# Side-chain swaps in a nanobody against PhoB

Target, from the phosphate regulon transcriptional regulator PhoB: MILALHRVMTGDNPLDMGPTEFKLLHFFMTHPERVYSREQLLNHVWGTNVYVEDRTVDVHIRRLRKALEHSGHDRMVQTVRGTGYRFSTRF

Starting nanobody, numbered sequentially like the target: EVQLVESGGGVVQPGGSLRLSCVASRITYRKKAYAWYRQTPGNQRDWLATILGHFLTLYADSVKGRFTVSRDNAKNTVYLQMNSLRPEDTALYYCRDGSKDYWGQGTLVTVSS

Co-folded model of the target and the binder:
């Protein structure tokens, strides 16, 4: 059996996160530098026909930032006030 | 225009290993995401792994611990190291530019005794 198996790695260090944070991170990594509203993120990550408040997005953004905090990669998840969120590697 | 060329596919026995390569025709962005997918006949492409720059990698549950994605910027190449191969890993393997809908032509991996 292969030693401890992790879905998310930063360099050689594993990161733990929930399934929603994983989907959100993957969406962001594949759609960088664009600003997404809470509604757009709900549609892309939770899917259409999901009855979830926009504020649920904020909860999962916070959890995603927490998961990335120790590696310093939380800085890539940016709030754009009044608009939504953006994933950026250009800082 | 970015072109992606996959290589390294072949025939291997169960339990074996292969390393696939994906060469970009030119560097467009150092911190760009690249992804590996695979496809069997009659099915949609399945996502396997994504790498952002040198520092952030994500894996599908089906391949975590067996497959490793890495990148060599000097060679404009993304690698997929596949270990502990199984017959169900038989597929056409593609790399993808994560920020655009560009695909390579694929490289065939056959896992058979």
């Amino acid at each position: 059996m292969i030693l401890a198996l992790h879905r998310v790695m930063t360099g050689d260090n594993p990161l733990d996160m929930g399934p929603t944070e994983f989907k959100l991170l993957h969406f962001f990594m594949t759609h960088p530098e664009r600003v997404y509203s809470r509604e757009q993120l709900l549609n892309h990550v939770w899917g259409t026909n999901v009855y979830v408040e926009d504020r649920t997005v904020d909860v999962h953004i916070r959890r995603l930032r927490k998961a990335l905090e120790h590696s310093g990669h939380d800085r890539m998840v940016q709030t754009v006030r009044g608009t939504g969120y953006r994933f950026s590697t250009r800082f | 225009e970015v072109q992606l060329v996959e290589s390294g596919g072949g025939v291997v026995q169960p339990g074996g290993s292969l390393r696939l390569s994906c060469v970009a025709s030119r560097i467009t962005y150092r911190k760009k995401a690249y992804a590996w997918y695979r496809q069997t006949p009659g099915n949609q492409r399945d996502w396997l792994a994504t790498i952002l720059g040198h520092f952030l990698t994500l894996y599908a549950d089906s391949v975590k611990g067996r497959f490793t994605v890495s990148r060599d910027n000097a060679k404009n190449t993304v690698y997929l190291q596949m270990n502990s191969l199984r017959p169900e890993d038989t597929a056409l393997y593609y790399c993808r530019d994560g920020s655009k809908d560009y695909w390579g032509q694929g490289t065939l991996v056959t896992v058979s005794s």

All structures and binding effects here are computed rather than observed.

## Trial 1: T50Y, L52H

If T50Y and L52H are introduced, the predicted verdict is much weaker binding than the incumbent, the best design so far. In CDR2, Thr50 hydrogen-bonds to target His26, while Leu52 rests on target Met29, Phe87 and Thr89. The variant finds no reliable pose, perhaps because the rings crowd this surface.

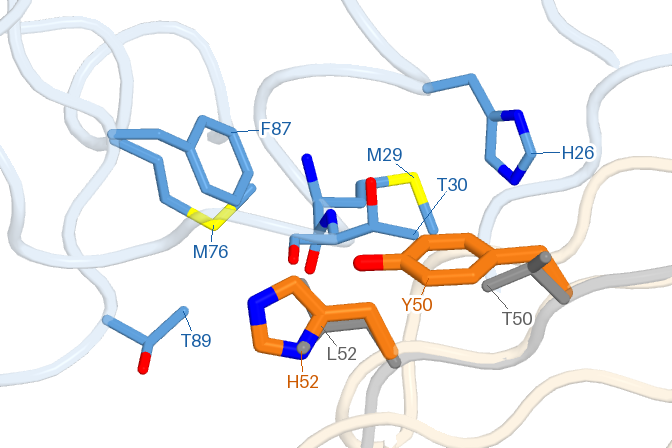
T50Y and L52H overlaid on the earlier pose near target His26, Met29 and Phe87, with old side chains gray, new ones orange and target residues blue. Here and below, any dashes link polar atoms that lie close in one sampled model; the text follows the consensus of the predictions, so the two can differ.

## Trial 2: Y29F, G98N

Y29F with G98N is flagged as probably looser than the incumbent. Tyr29 in CDR1 hydrogen-bonds to target Thr89 and Arg90; phenylalanine lacks its hydroxyl and makes no lasting contact. In CDR3, Asn98 settles against target Thr30, which glycine only grazed, apparently too little compensation.

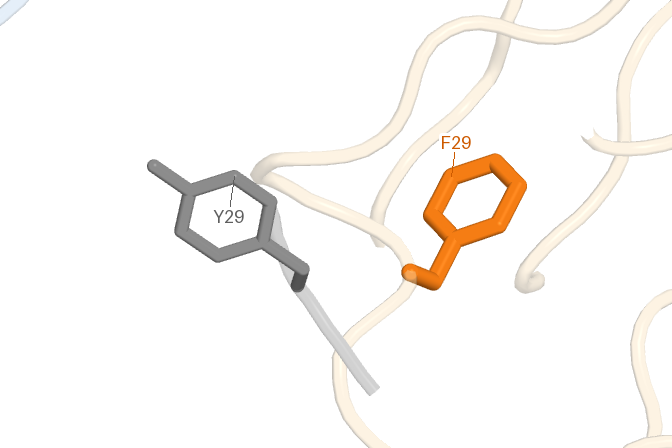
Y29F, with the old binder overlaid on the new pose.

## Trial 3: F55T, G98T

The predicted outcome of F55T and G98T is no real change in binding. Losing the Phe55 ring in CDR2 removes packing against target His73 and Met76, but the backbone bond to target Gly11 survives. Thr98 bonds to the target's Met29 backbone, so gains may offset losses.

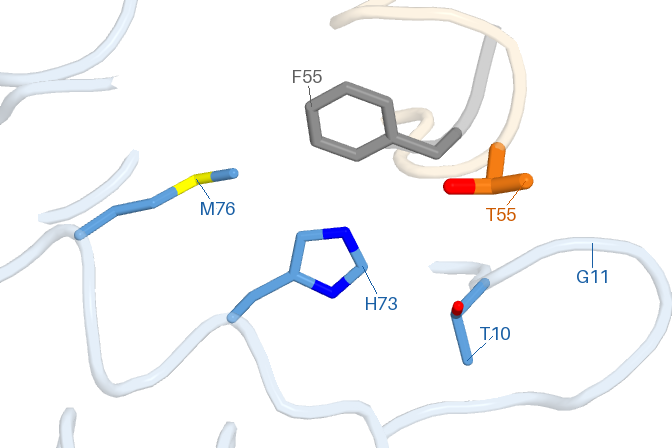
F55T beside target Gly11, His73 and Met76.

## Trial 4: F55G, T57K, G98P

If we introduce F55G, T57K and G98P, we expect far looser binding. Binder residues 55 and 57 pair their backbones with target Gly11 and Met9. Flexible glycine might unsettle that pairing, but without a dependable pose, no swap can be singled out.

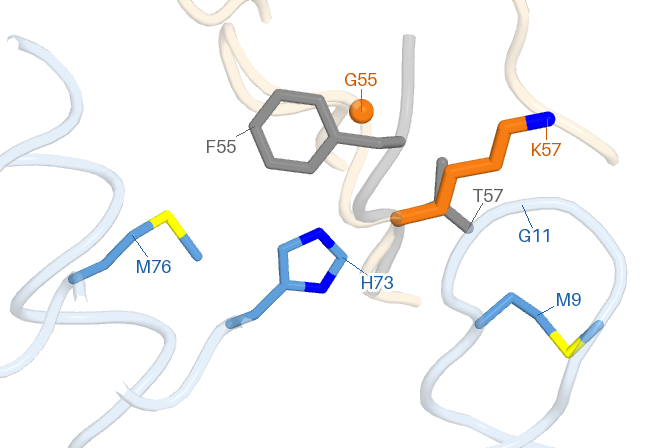
F55G and T57K overlaid on the earlier pose near target Met9 and Gly11.

## Trial 5: L56F, L58R, Y59E

With L56F, L58R and Y59E, the predicted verdict is severe impairment. In CDR2, Leu58 nestles among target Val8, Phe22, Leu25, His26 and Met29, Leu56 shares that patch, and Tyr59 lies against target Arg7. No convincing pose remains; burying arginine among greasy side chains is one plausible cause.

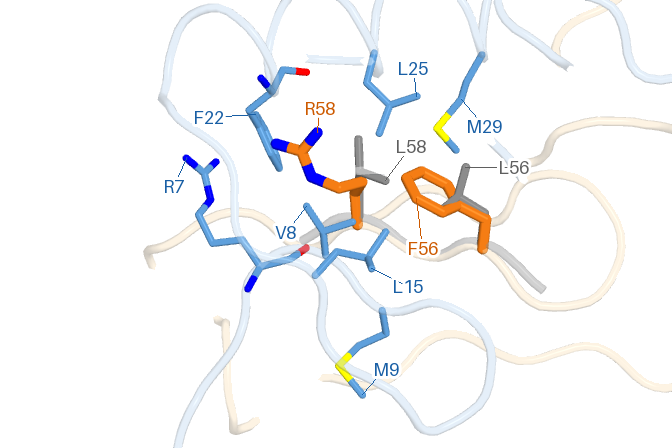
L56F and L58R overlaid on the earlier pose near target Phe22, Leu25 and Met29.

## Trial 6: F55G, T57M

F55G with T57M is probably much looser than the incumbent. Both swaps affect the stretch paired with target Met9 and Gly11, and the model again cannot place the binder reliably. F55G is shared with trial 4 but has not been tested alone.

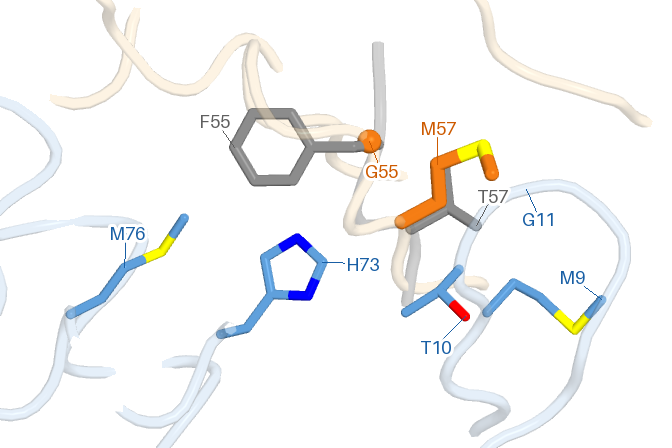
F55G and T57M near target Met9, Gly11 and His73.

## Trial 7: K31L, T50K

The computed outcome of K31L and T50K is a large loss of binding. Leu31 in CDR1 still touches target Thr89 but cannot make lysine's hydrogen bond to its backbone. Lys50 trades a bond to target His26 for one to Thr30, and its charge may sit poorly beside target Met29.

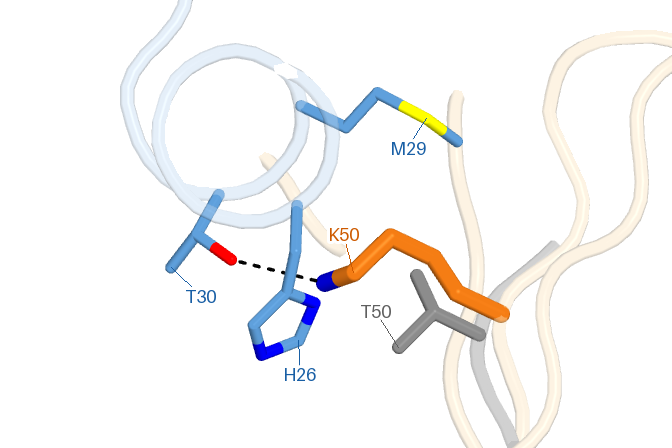
T50K beside target His26, Met29 and Thr30.

## Trial 8: T57I, L58I

Introducing T57I and L58I, we see looser predicted binding. Ile57 keeps the backbone bond to target Met9, but Ile58, branching closer to its backbone than leucine, misses target Leu25. Binder Thr50 also loses target His26, so the cost may be spread around.

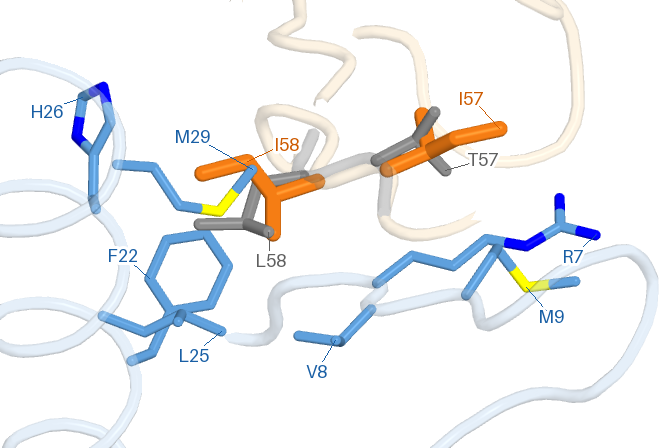
T57I and L58I near target Met9, Phe22 and Leu25.

## Trial 9: K31G, H54S

If K31G and H54S are introduced, the predicted verdict is improvement. Gly31 gives up lysine's hold on target Thr89, and CDR2 position 54 makes no lasting contact before or after. Binder Gly65 gains a backbone bond to target Ala4, but the contacts hardly explain the result. Both swaps join the incumbent.

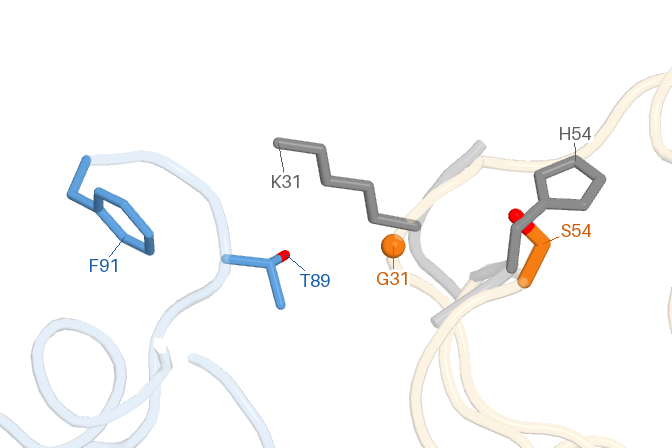
K31G and H54S with target Thr89 and Phe91.

## Trial 10: T57M, G98N

T57M with G98N is flagged as probably tighter than the incumbent. Met57 keeps its backbone pairing and lays its longer side chain across target Met9 and Gly11. Asn98 bonds to the target's Met29 backbone and contacts Thr30. Both are carried forward, although each appeared earlier in a losing combination.

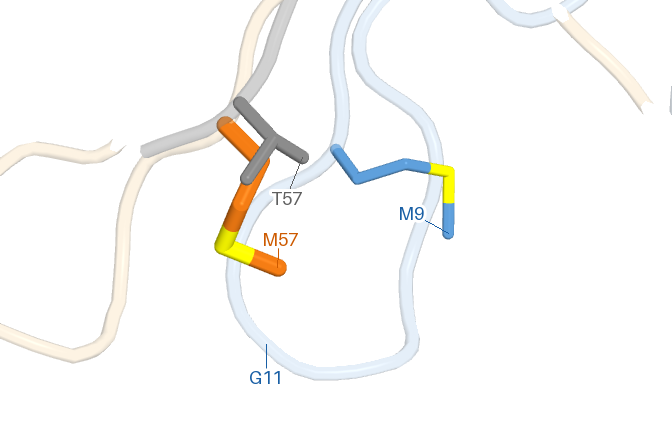
T57M against target Met9 and Gly11.

## Trial 11: K32D, L58I, S99T

The predicted outcome of K32D, L58I and S99T is a gain in binding. In CDR1, Asp32 forms a salt bridge with target Arg90, where the like-charged lysine made no stable contact. That plausibly drives the gain, since Ile58 again misses target Leu25 and Thr99 in CDR3 only brushes the target. All three enter the incumbent.

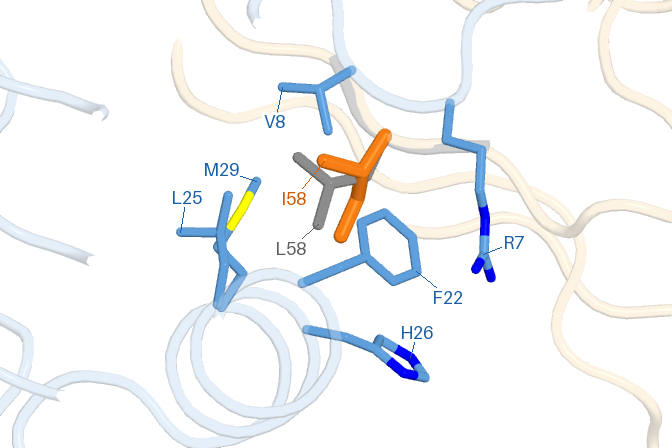
L58I among target Val8, Phe22, Leu25 and Met29.

## Trial 12: Y29A, I58G

If we introduce Y29A and I58G, we expect much looser binding. These swaps strip Tyr29's ring from target Thr89 and Arg90 and remove Ile58's side chain from the hydrophobic patch. No credible pose survives, consistent with losing two anchors at once.

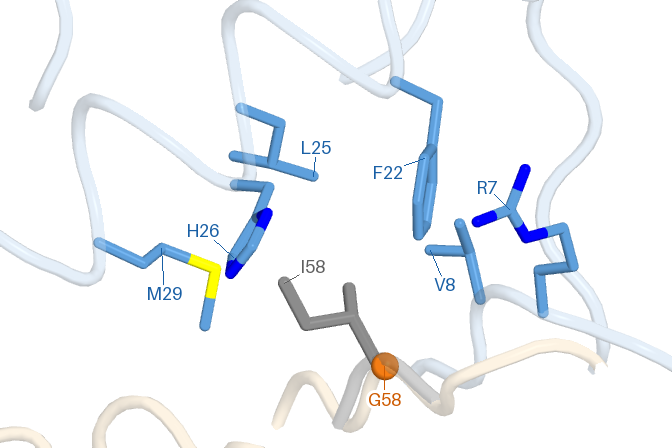
I58G overlaid on the earlier pose near target Val8, Phe22 and Met29.

## Trial 13: F55Y, Y59D

With F55Y and Y59D, the predicted verdict is heavy impairment. Tyr55 adds packing on target His73, and Asp59 forms a salt bridge with target Arg7. However, framework Asp61 loses its own bridge to that arginine. The new charge may merely displace an existing partner, though that scarcely explains so large a drop.

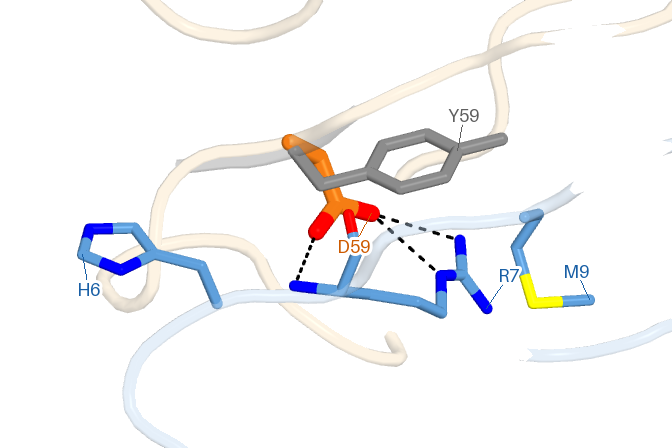
Y59D near target His6, Arg7 and Met9.

## Trial 14: L52A, F55G

L52A with F55G is probably indistinguishable from the incumbent, which stays. Ala52 keeps target Phe87 but loses Met76 and Thr89, and Gly55 loses the backbone bond to target Gly11. Binder Ser54 now reaches target His73 and Met76, perhaps compensating. Glycine at 55 thus appears tolerable in this setting.

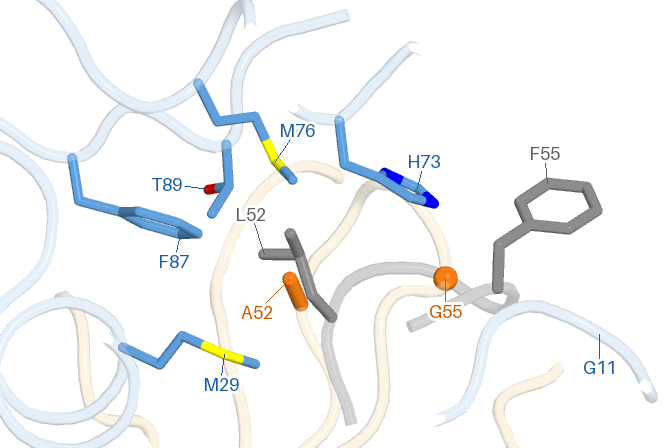
L52A and F55G near target Gly11, Met76 and Phe87.

## Trial 15: D32S, M57I

The computed outcome of D32S and M57I is essentially unchanged binding, so neither is kept. Ser32 gives up the bridge to target Arg90, and Ile57 retains only the backbone bond to target Met9. Binder Leu52, Ser54 and Leu56 gain contacts, suggesting that those losses can be offset.

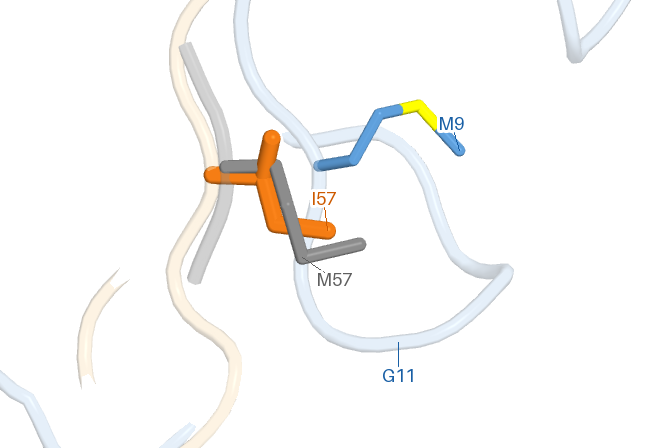
M57I beside target Met9 and Gly11.

## Trial 16: T50Q, I58V, Y59N

Introducing T50Q, I58V and Y59N, we see far looser predicted binding. Gln50 still touches target Met29, the smaller Val58 trades target His26 for Leu25, and Asn59 keeps the backbone bond to target Arg7. Binder Tyr29 loses target Arg90, but these modest shifts leave the steep decline unexplained.

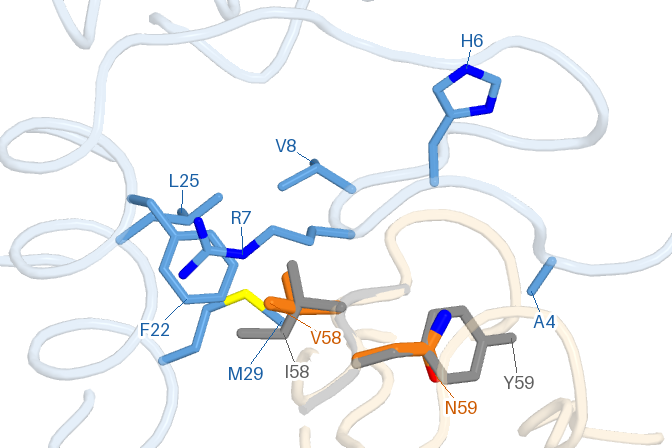
I58V and Y59N near target Arg7, Val8 and Phe22.

## Trial 17: G31A, I58Y, Y59E

If G31A, I58Y and Y59E are introduced, the predicted verdict is marked impairment, with no trustworthy pose. Gly31's backbone bonds to target Thr89, where a methyl group might interfere. Tyrosine may overfill Ile58's hydrophobic site, and glutamate removes Tyr59's ring beside target Arg7.

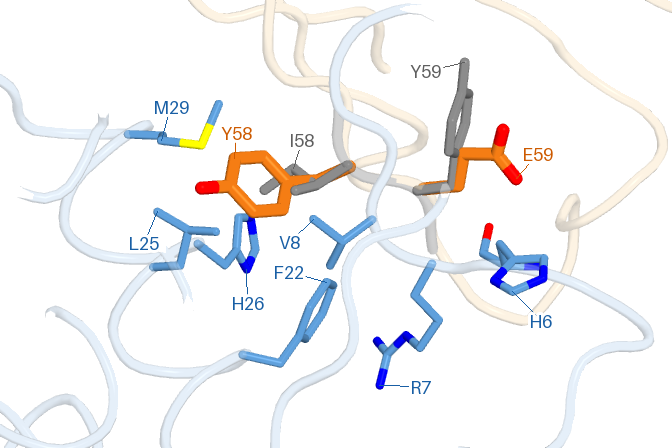
I58Y and Y59E overlaid on the earlier pose near target Arg7, Phe22 and His26.

## Trial 18: G31L, N98P

G31L with N98P is flagged as probably much looser than the incumbent. Leu31 replaces a backbone bond to target Thr89 with packing. Pro98 still contacts target Thr30 and Pro32 but cannot donate a hydrogen bond to Met29, and binder Arg96 loses its bond to target Thr30. Packing seems a poor substitute for these bonds.

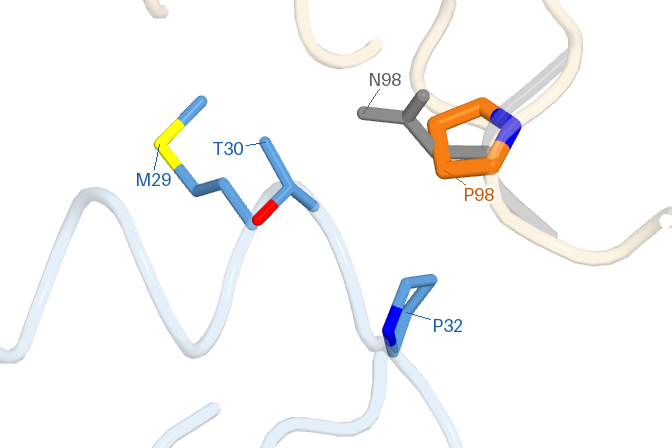
N98P beside target Met29, Thr30 and Pro32.

## What this target wants from a binder

The best design comes from trial 11, carries K31G, K32D, H54S, T57M, L58I, G98N and S99T, and is predicted to bind far better than the start.

Its sequence: EVQLVESGGGVVQPGGSLRLSCVASRITYRGDAYAWYRQTPGNQRDWLATILGSFLMIYADSVKGRFTVSRDNAKNTVYLQMNSLRPEDTALYYCRDNTKDYWGQGTLVTVSS

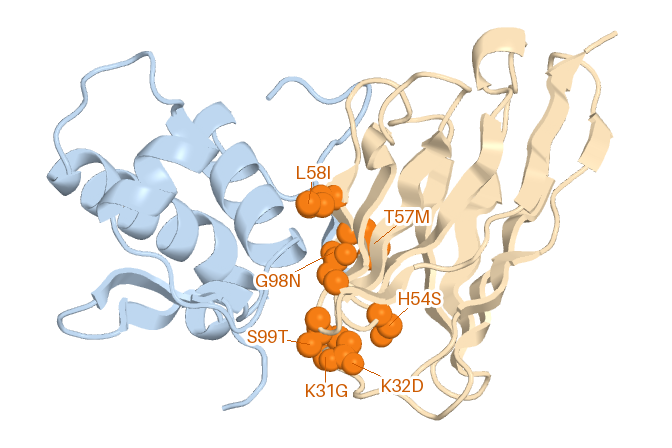
The final complex, with the target pale blue, the binder pale orange and changed side chains as orange spheres.

The predictions favor a CDR2 that pairs its backbone with target Arg7, Met9 and Gly11. They favor leucine or isoleucine at binder position 58, joined by Leu56 and framework Trp47 on the largely hydrophobic patch around target Phe22, His26 and Met29. Methionine suits binder position 57, though isoleucine can serve, and positions 52 and 55 can tolerate smaller residues.

Around this core, the favored binder residues are Tyr29, Gly31 and Asp32 facing target Thr89 and Arg90, Asp61 opposite target Arg7, and a hydrogen-bond donor such as Asn98 at the target's Met29 backbone.

The predictions disfavor enlarging binder Thr50, replacing Tyr29 or Tyr59, leucine at 31, proline at 98, and charged, aromatic or smaller residues at 58. Because every swap came with others, these preferences remain inferences from combinations.